# Side-chain swaps in a minibinder against a desulfoferrodoxin domain protein

The target was a bacterial desulfoferrodoxin ferrous iron-binding domain-containing protein, or possibly one domain of it.

Target sequence: MKKFFLLVSSIFFLAATAFADPPHFIKASYSKNRQEMNIAVEHMVNDPSKHFVKEVILSRGGEVIAKKEFDFQTSRRQQTMPPIKFAAQDGDEISVRAICNVKGEYETKISVKQIQKK

Starting binder sequence: GETIEFDNMNEFYNYASENDDEFRRLMGIKDPFTFDEMDRFLRDYLGFDLDEMDKQSPFYVRFP

The two are predicted to dock like this:
């Protein structure tokens, strides 16, 4: 007689929470028509009043264009802000750097260009 | 109908911000530049897994 063992393999992957971790992504876009950049910083926190993106710095070619400072986070999942107005041309690269008030930072670069419809 | 290649999500966001009238008309989105609306479009209409977009890039969107 063969004995059947039901191997119940419980593969529970507990995703590590990003609470107290640095920002993990920056959503950013530049509109030439409106001459503005929109930014949202993905940053998972338990308490937005205590743990938040404190600063977002925009630069071009090593020169700071704008800084935005915060003393709380918009939500537990992200920091948002009003659009940031500045002039830019095709070919400009804008560095966006987000700094956590506790620990760490995240940086991305956005190329200013127009993607045309075919 | 147009097909546009995007190297990453931020290129898509740039396109949406420059073409928001067309995007609003096409998708019925009240504010096509909100990242939440664009994320919903990529996830719900196009079936992308936003947590794995690096593995799904470059990606293509066909506009009618």

All structures and binding outcomes here were predicted by computation, and none was measured.

Trial 1. After F35->M, the predicted affinity was lower than that of the starting binder. F35, in the binder's second helix, had rested against target K27, A28, N38, I39 and A40, whereas the methionine variant could not be placed reliably on the target. A flexible chain probably covered this strand surface less well than a flat ring. The starting binder remained the working design.

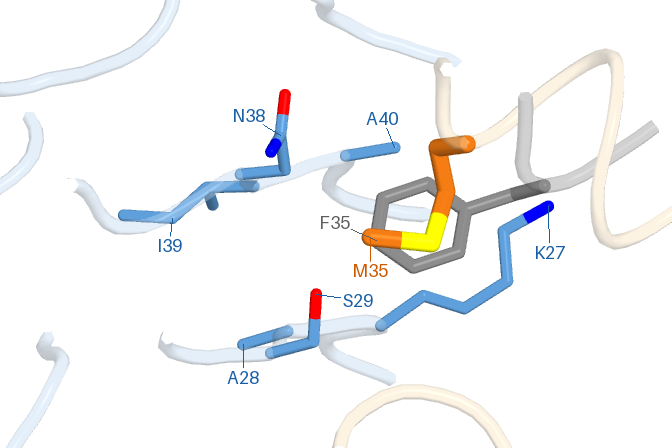
F35->M near target K27, A28 and N38 to A40, with the old side chain in gray, the new one in orange and target residues in blue. Here and below, any dashes link polar atoms that lie close in one sampled model; the text counts only contacts that most of the models share.

Trial 2. The binder was changed by E22->Y, with no net effect on predicted binding. Neither side chain held a steady target contact from this spot in the first helix. Binder E5 gained a contact with target K118, to no apparent benefit, and the swap was not kept.

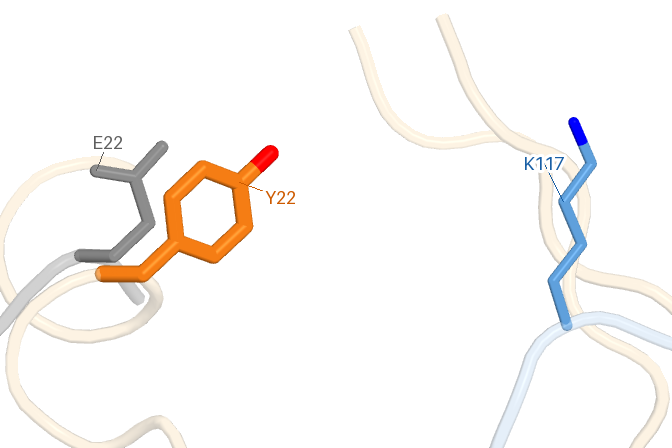
E22->Y shown with target K117.

Trial 3. The binder with D36->S was predicted to match the working design. This second-helix position made no lasting contact with the target as either aspartate or serine, which may be why removing its charge mattered little. D36 stayed.

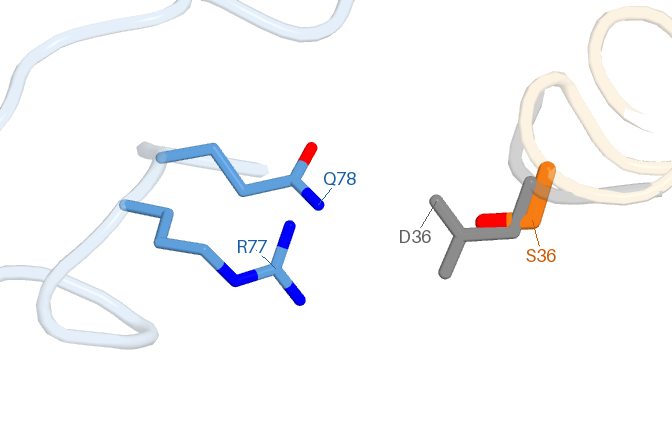
D36->S shown with target R77 and Q78.

Trial 4. The swap modeled here was N14->F, and it appeared to impair binding severely. N14, in the binder's first helix, had hydrogen-bonded to the backbone of target Y30, and with phenylalanine no dependable bound arrangement emerged. The ring cannot supply that bond and may also have been too bulky for the site. N14 was retained.

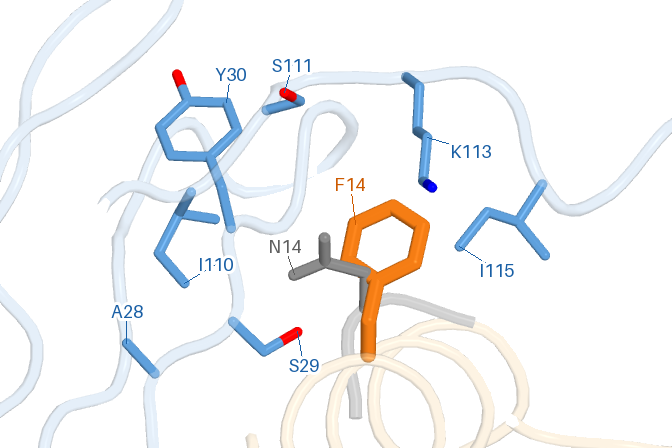
N14->F among target A28, S29, Y30, I110, S111, K113 and I115.

Trial 5. In the model, F33->K left the binder far worse at binding the target. F33 lay in a binder loop without steady target contacts, so the contacts did not explain why the lysine variant had no convincing placement. One possibility is that the ring supported the binder's own fold. The swap was dropped.

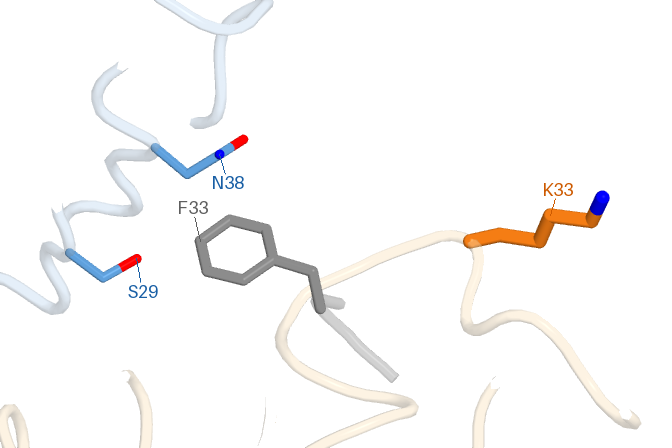
F33->K, with the variant laid onto the earlier design's pose, near target S29 and N38.

Trial 6. In silico, the E18->D variant's affinity improved over the working design. In the binder's first helix, E18 had hydrogen-bonded to target S31 and N33 and to the backbone of K32 and N33. Aspartate kept the S31 and backbone bonds, traded the N33 side-chain bond for one to target Q114, and bonded to N33 through its own backbone. Elsewhere, binder Y13 gained contact with target A28 and S29, and binder N10 exchanged a bond to the backbone of target I26 for one to S111. The shorter acid may have let the helix sit closer. D18 was carried forward.

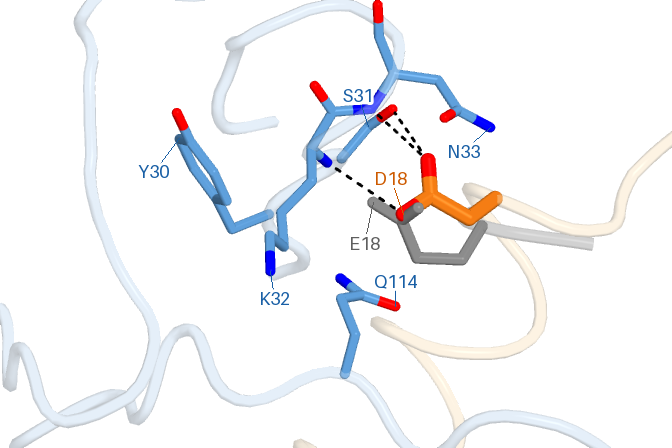
E18->D beside target Y30, S31, K32, N33 and Q114.

Trial 7. After F35->M, now made alongside D18, the computed affinity was far lower. The binder's phenylalanine had covered target K27 to S29 and N38 to A40, and methionine again left the binding position uncertain. The repeat suggested that hydrophobic character alone was not enough for this patch. F35 stayed.

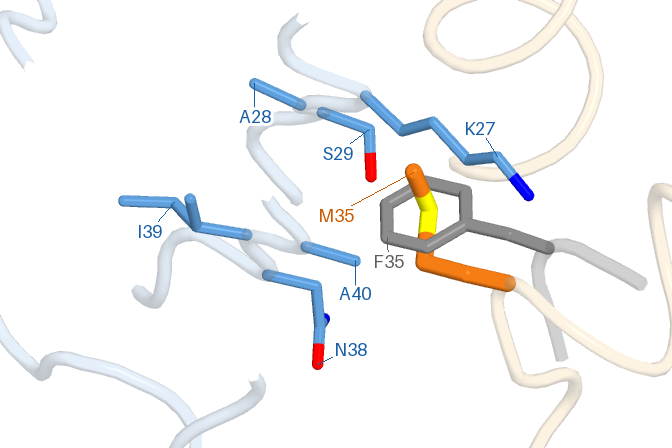
F35->M against target K27 to S29 and N38 to A40.

Trial 8. The binder was changed by Y13->H, and a large predicted loss of binding followed. The first-helix tyrosine had lain across target K27, A28 and S29, while the histidine variant gave no trustworthy complex. A smaller, more polar ring was probably a poorer cover for that strand and for the hydrocarbon stem of the lysine. The swap was discarded.

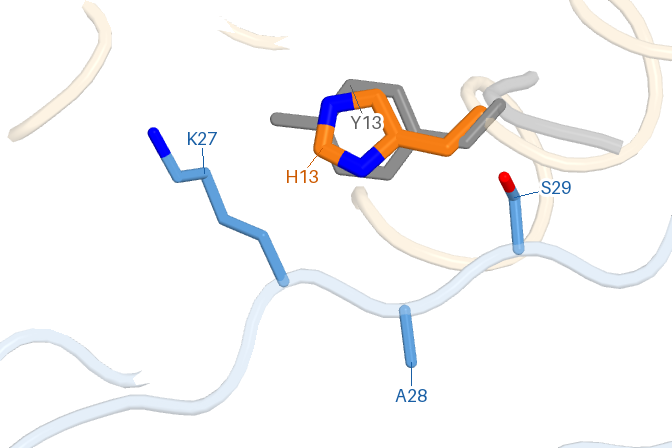
Y13->H next to target K27, A28 and S29.

Trial 9. The binder with F35->I was predicted to underperform the working design. Isoleucine still touched target K27, A28, N38 and I39 but no longer reached S29 or A40, and binder D18 stopped resting against target N33. Together with the methionine trials, this suggested that the patch favored the breadth of an aromatic ring. F35 was kept.

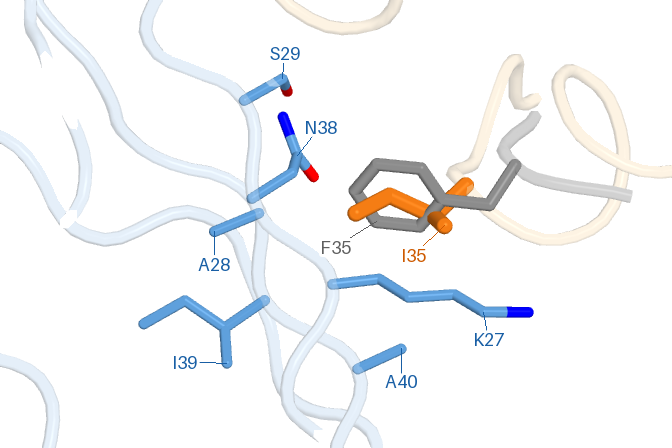
F35->I with target K27 to S29 and N38 to A40.

Trial 10. Modeling D20->E indicated enhanced binding to the target. Both acids formed a salt bridge from the binder's first helix to target R34, while a bridge between binder E22 and target K117 disappeared. The contacts therefore did not explain the gain, although glutamate's longer reach or greater preference for helices may have helped. E20 entered the working design.

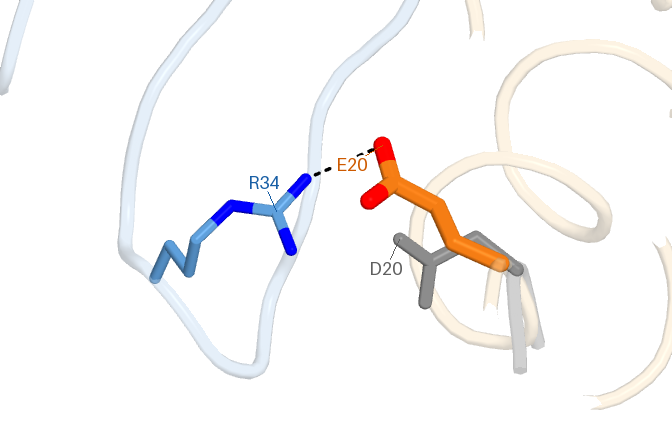
D20->E beside target R34.

Trial 11. In the model, N19->H left the binder no better or worse at binding the target. Although it lay between binder D18 and E20 in the first helix, this position engaged the target steadily with neither side chain. N19 was left in place.

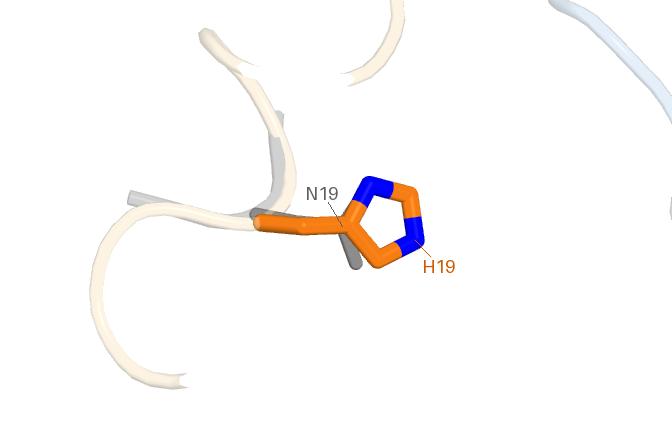
N19->H on the binder, with no target residue close enough to be drawn.

Trial 12. The N14->Q variant's computed affinity rose above that of the working design. Asparagine had by then been bonding to the backbone of target Y30, S111 and K113. Glutamine kept only the Y30 bond but also lay against target S29 and I115, and the binder shifted on the target. Binder M9 met target F25, and binder N10 gained bonds to the backbone of target I26 and A28. In exchange, binder Y13 left target A28 and S29, and binder S17 lost a backbone bond to target R34. Unlike phenylalanine, glutamine offered more surface while preserving an amide, which plausibly accounted for their different outcomes. Q14 was carried forward.

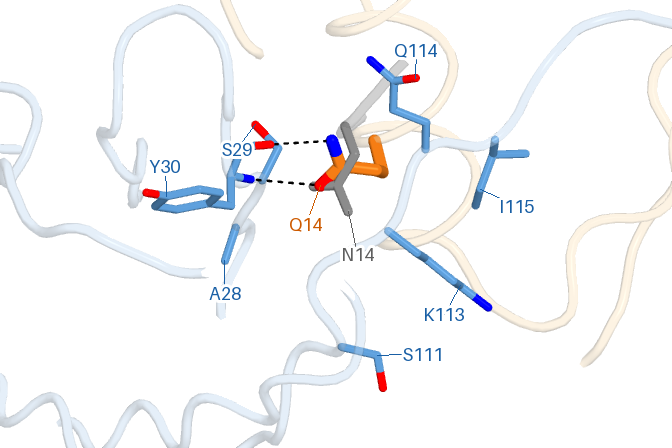
N14->Q among target A28 to Y30, S111 and K113 to I115.

Trial 13. The binder with K55->F roughly equaled the working design in predicted binding. K55, in a binder loop, had leaned on target F25 and formed a salt bridge with target E42. Phenylalanine kept only the F25 contact, where better nonpolar packing may have offset the lost charge pair. The swap was not adopted.

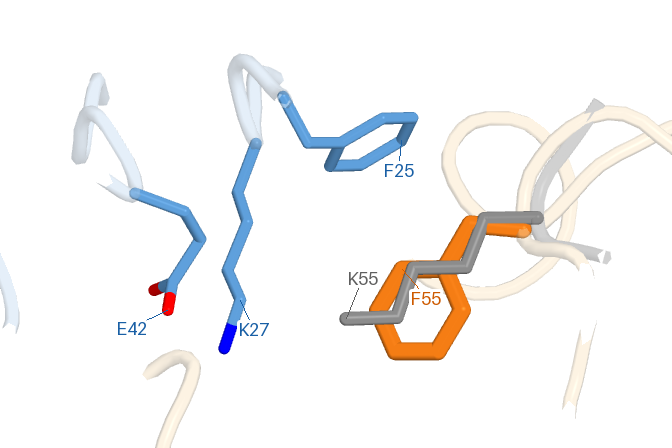
K55->F near target F25, K27 and E42.

Trial 14. The reversal D18->E was modeled next, and it appeared to weaken binding greatly. In the shifted arrangement, either acid touched target Q114. With glutamate, however, binder Q14 lost contact with target S29, and binder K55 lost both target F25 and E42. In line with trial 6, the longer side chain seemed to hinder the seating of other parts of the binder. D18 stayed.

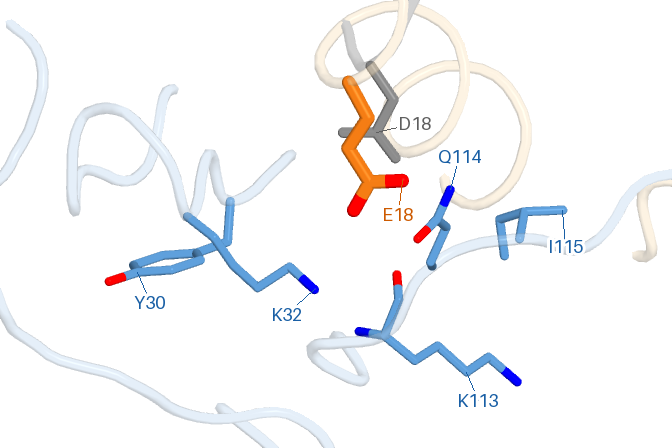
D18->E with target Y30, K32 and K113 to I115.

Trial 15. In the model, E20->L made the binder much poorer at binding the target. The glutamate's salt bridge to target R34 was gone, leucine found no steady partner, and the binder moved. Both acids tried here had paired with that arginine, so the missing negative charge was a likely cause. E20 was retained.

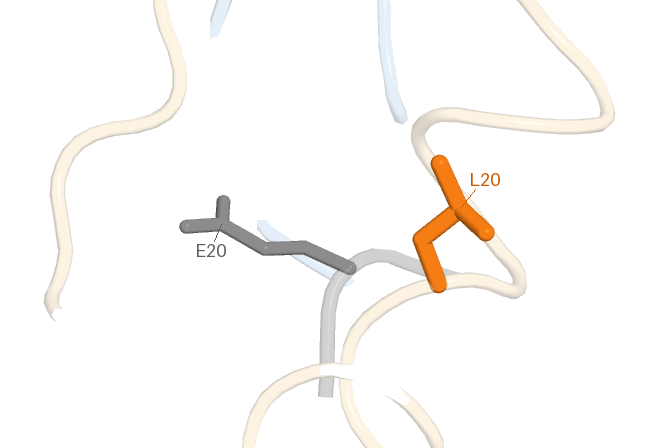
E20->L, with the old binder laid onto the new pose and no target residue close enough to be drawn.

Trial 16. In silico, the K55->H variant's affinity declined relative to the working design. Like phenylalanine, histidine stayed against target F25 and gave up the salt bridge to target E42. Losing that bridge could not be the whole reason, since phenylalanine had been tolerated. The smaller, more polar ring probably repaid less of the loss through packing. K55 remained.

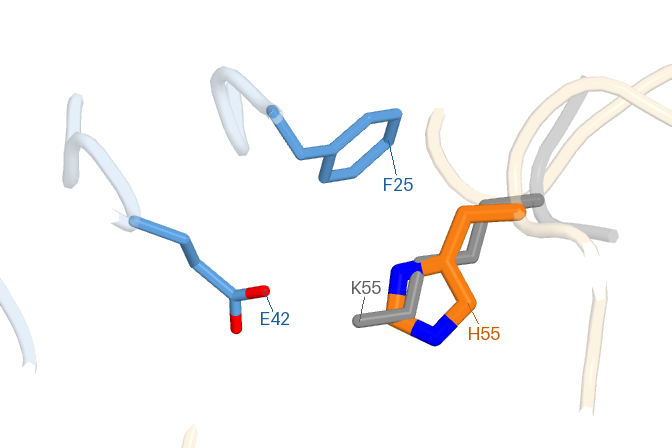
K55->H beside target F25 and E42.

Trial 17. After Q56->N, the predicted affinity for the target was higher. Both amides hydrogen-bonded from a binder loop to target Y106, so the contacts gave no clear reason. The shorter side chain may have made the same bond while giving up less freedom of movement. N56 was carried forward.

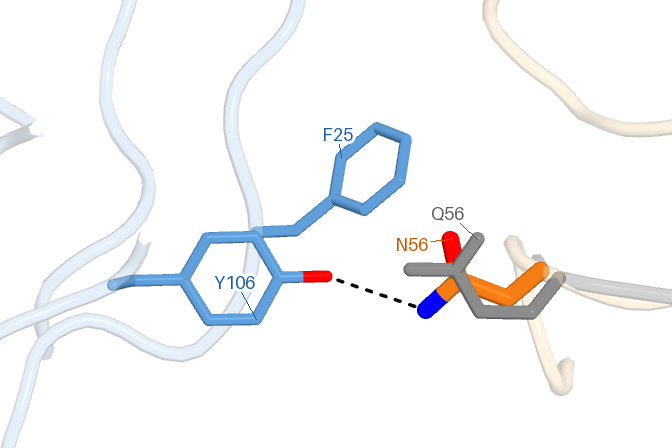
Q56->N near target F25 and Y106.

Trial 18. The updated binder was changed by N19->H, and predicted binding stayed about the same. Asparagine only grazed target I115 and K117, and histidine only brushed target Q116. As in trial 11, this first-helix position seemed too peripheral for the swap to matter, and N19 was kept.

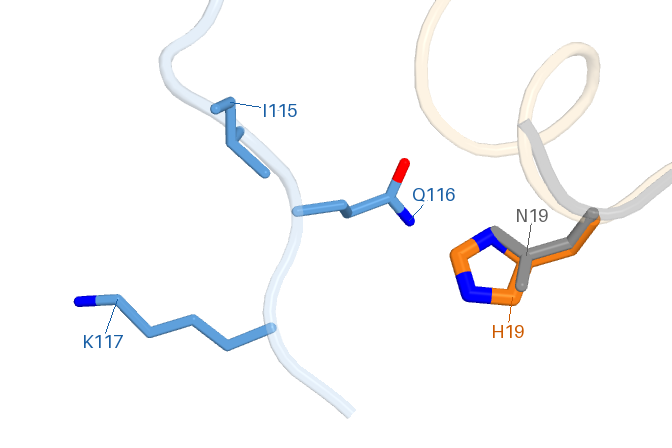
N19->H alongside target I115, Q116 and K117.

The best design overall carried N14->Q/E18->D/D20->E/Q56->N. It was predicted to bind far better than the starting binder, and its interface was modeled with confidence.

Final binder sequence: GETIEFDNMNEFYQYASDNEDEFRRLMGIKDPFTFDEMDRFLRDYLGFDLDEMDKNSPFYVRFP

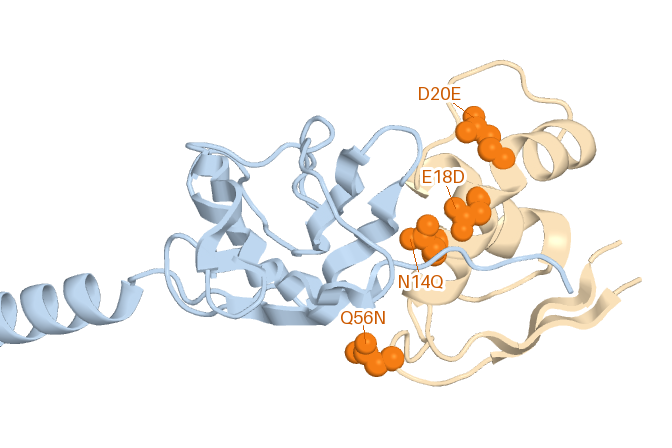
The whole final complex, with the target in pale blue, the binder in pale orange and the side chains that differ from the start as orange spheres.

Overall, the predictions favored a binder that covered the target strands around K27, A28 and N38 to A40 with broad aromatic rings, supplied by binder F35 and Y13. They also favored amides able to bond to the target backbone, with binder N10 reaching target I26 and A28 and binder Q14 reaching target Y30. Side-chain length mattered even when the functional group was unchanged: the longer option was preferred at binder positions 14 and 20, and the shorter at 18 and 56. An acid was favored at position 20, although its bridge to target R34 was not among the final design's contacts. Binder position 55 accepted lysine or phenylalanine against target F25.

The final model also had binder M9 against target F25, binder Y15 along target I115 to K117, and binder E11, E22, D39 and D51 paired with target K113, K117, K27 and R77, respectively. Of these, only E22 was ever swapped, with no net effect in the starting binder, and binder N10 was likewise untested. The predictions argued against methionine or isoleucine at binder position 35, histidine at 13 or 55, phenylalanine at 14, glutamate at 18 and leucine at 20. They also disfavored lysine in place of binder F33, even though that residue had no steady contact with the target.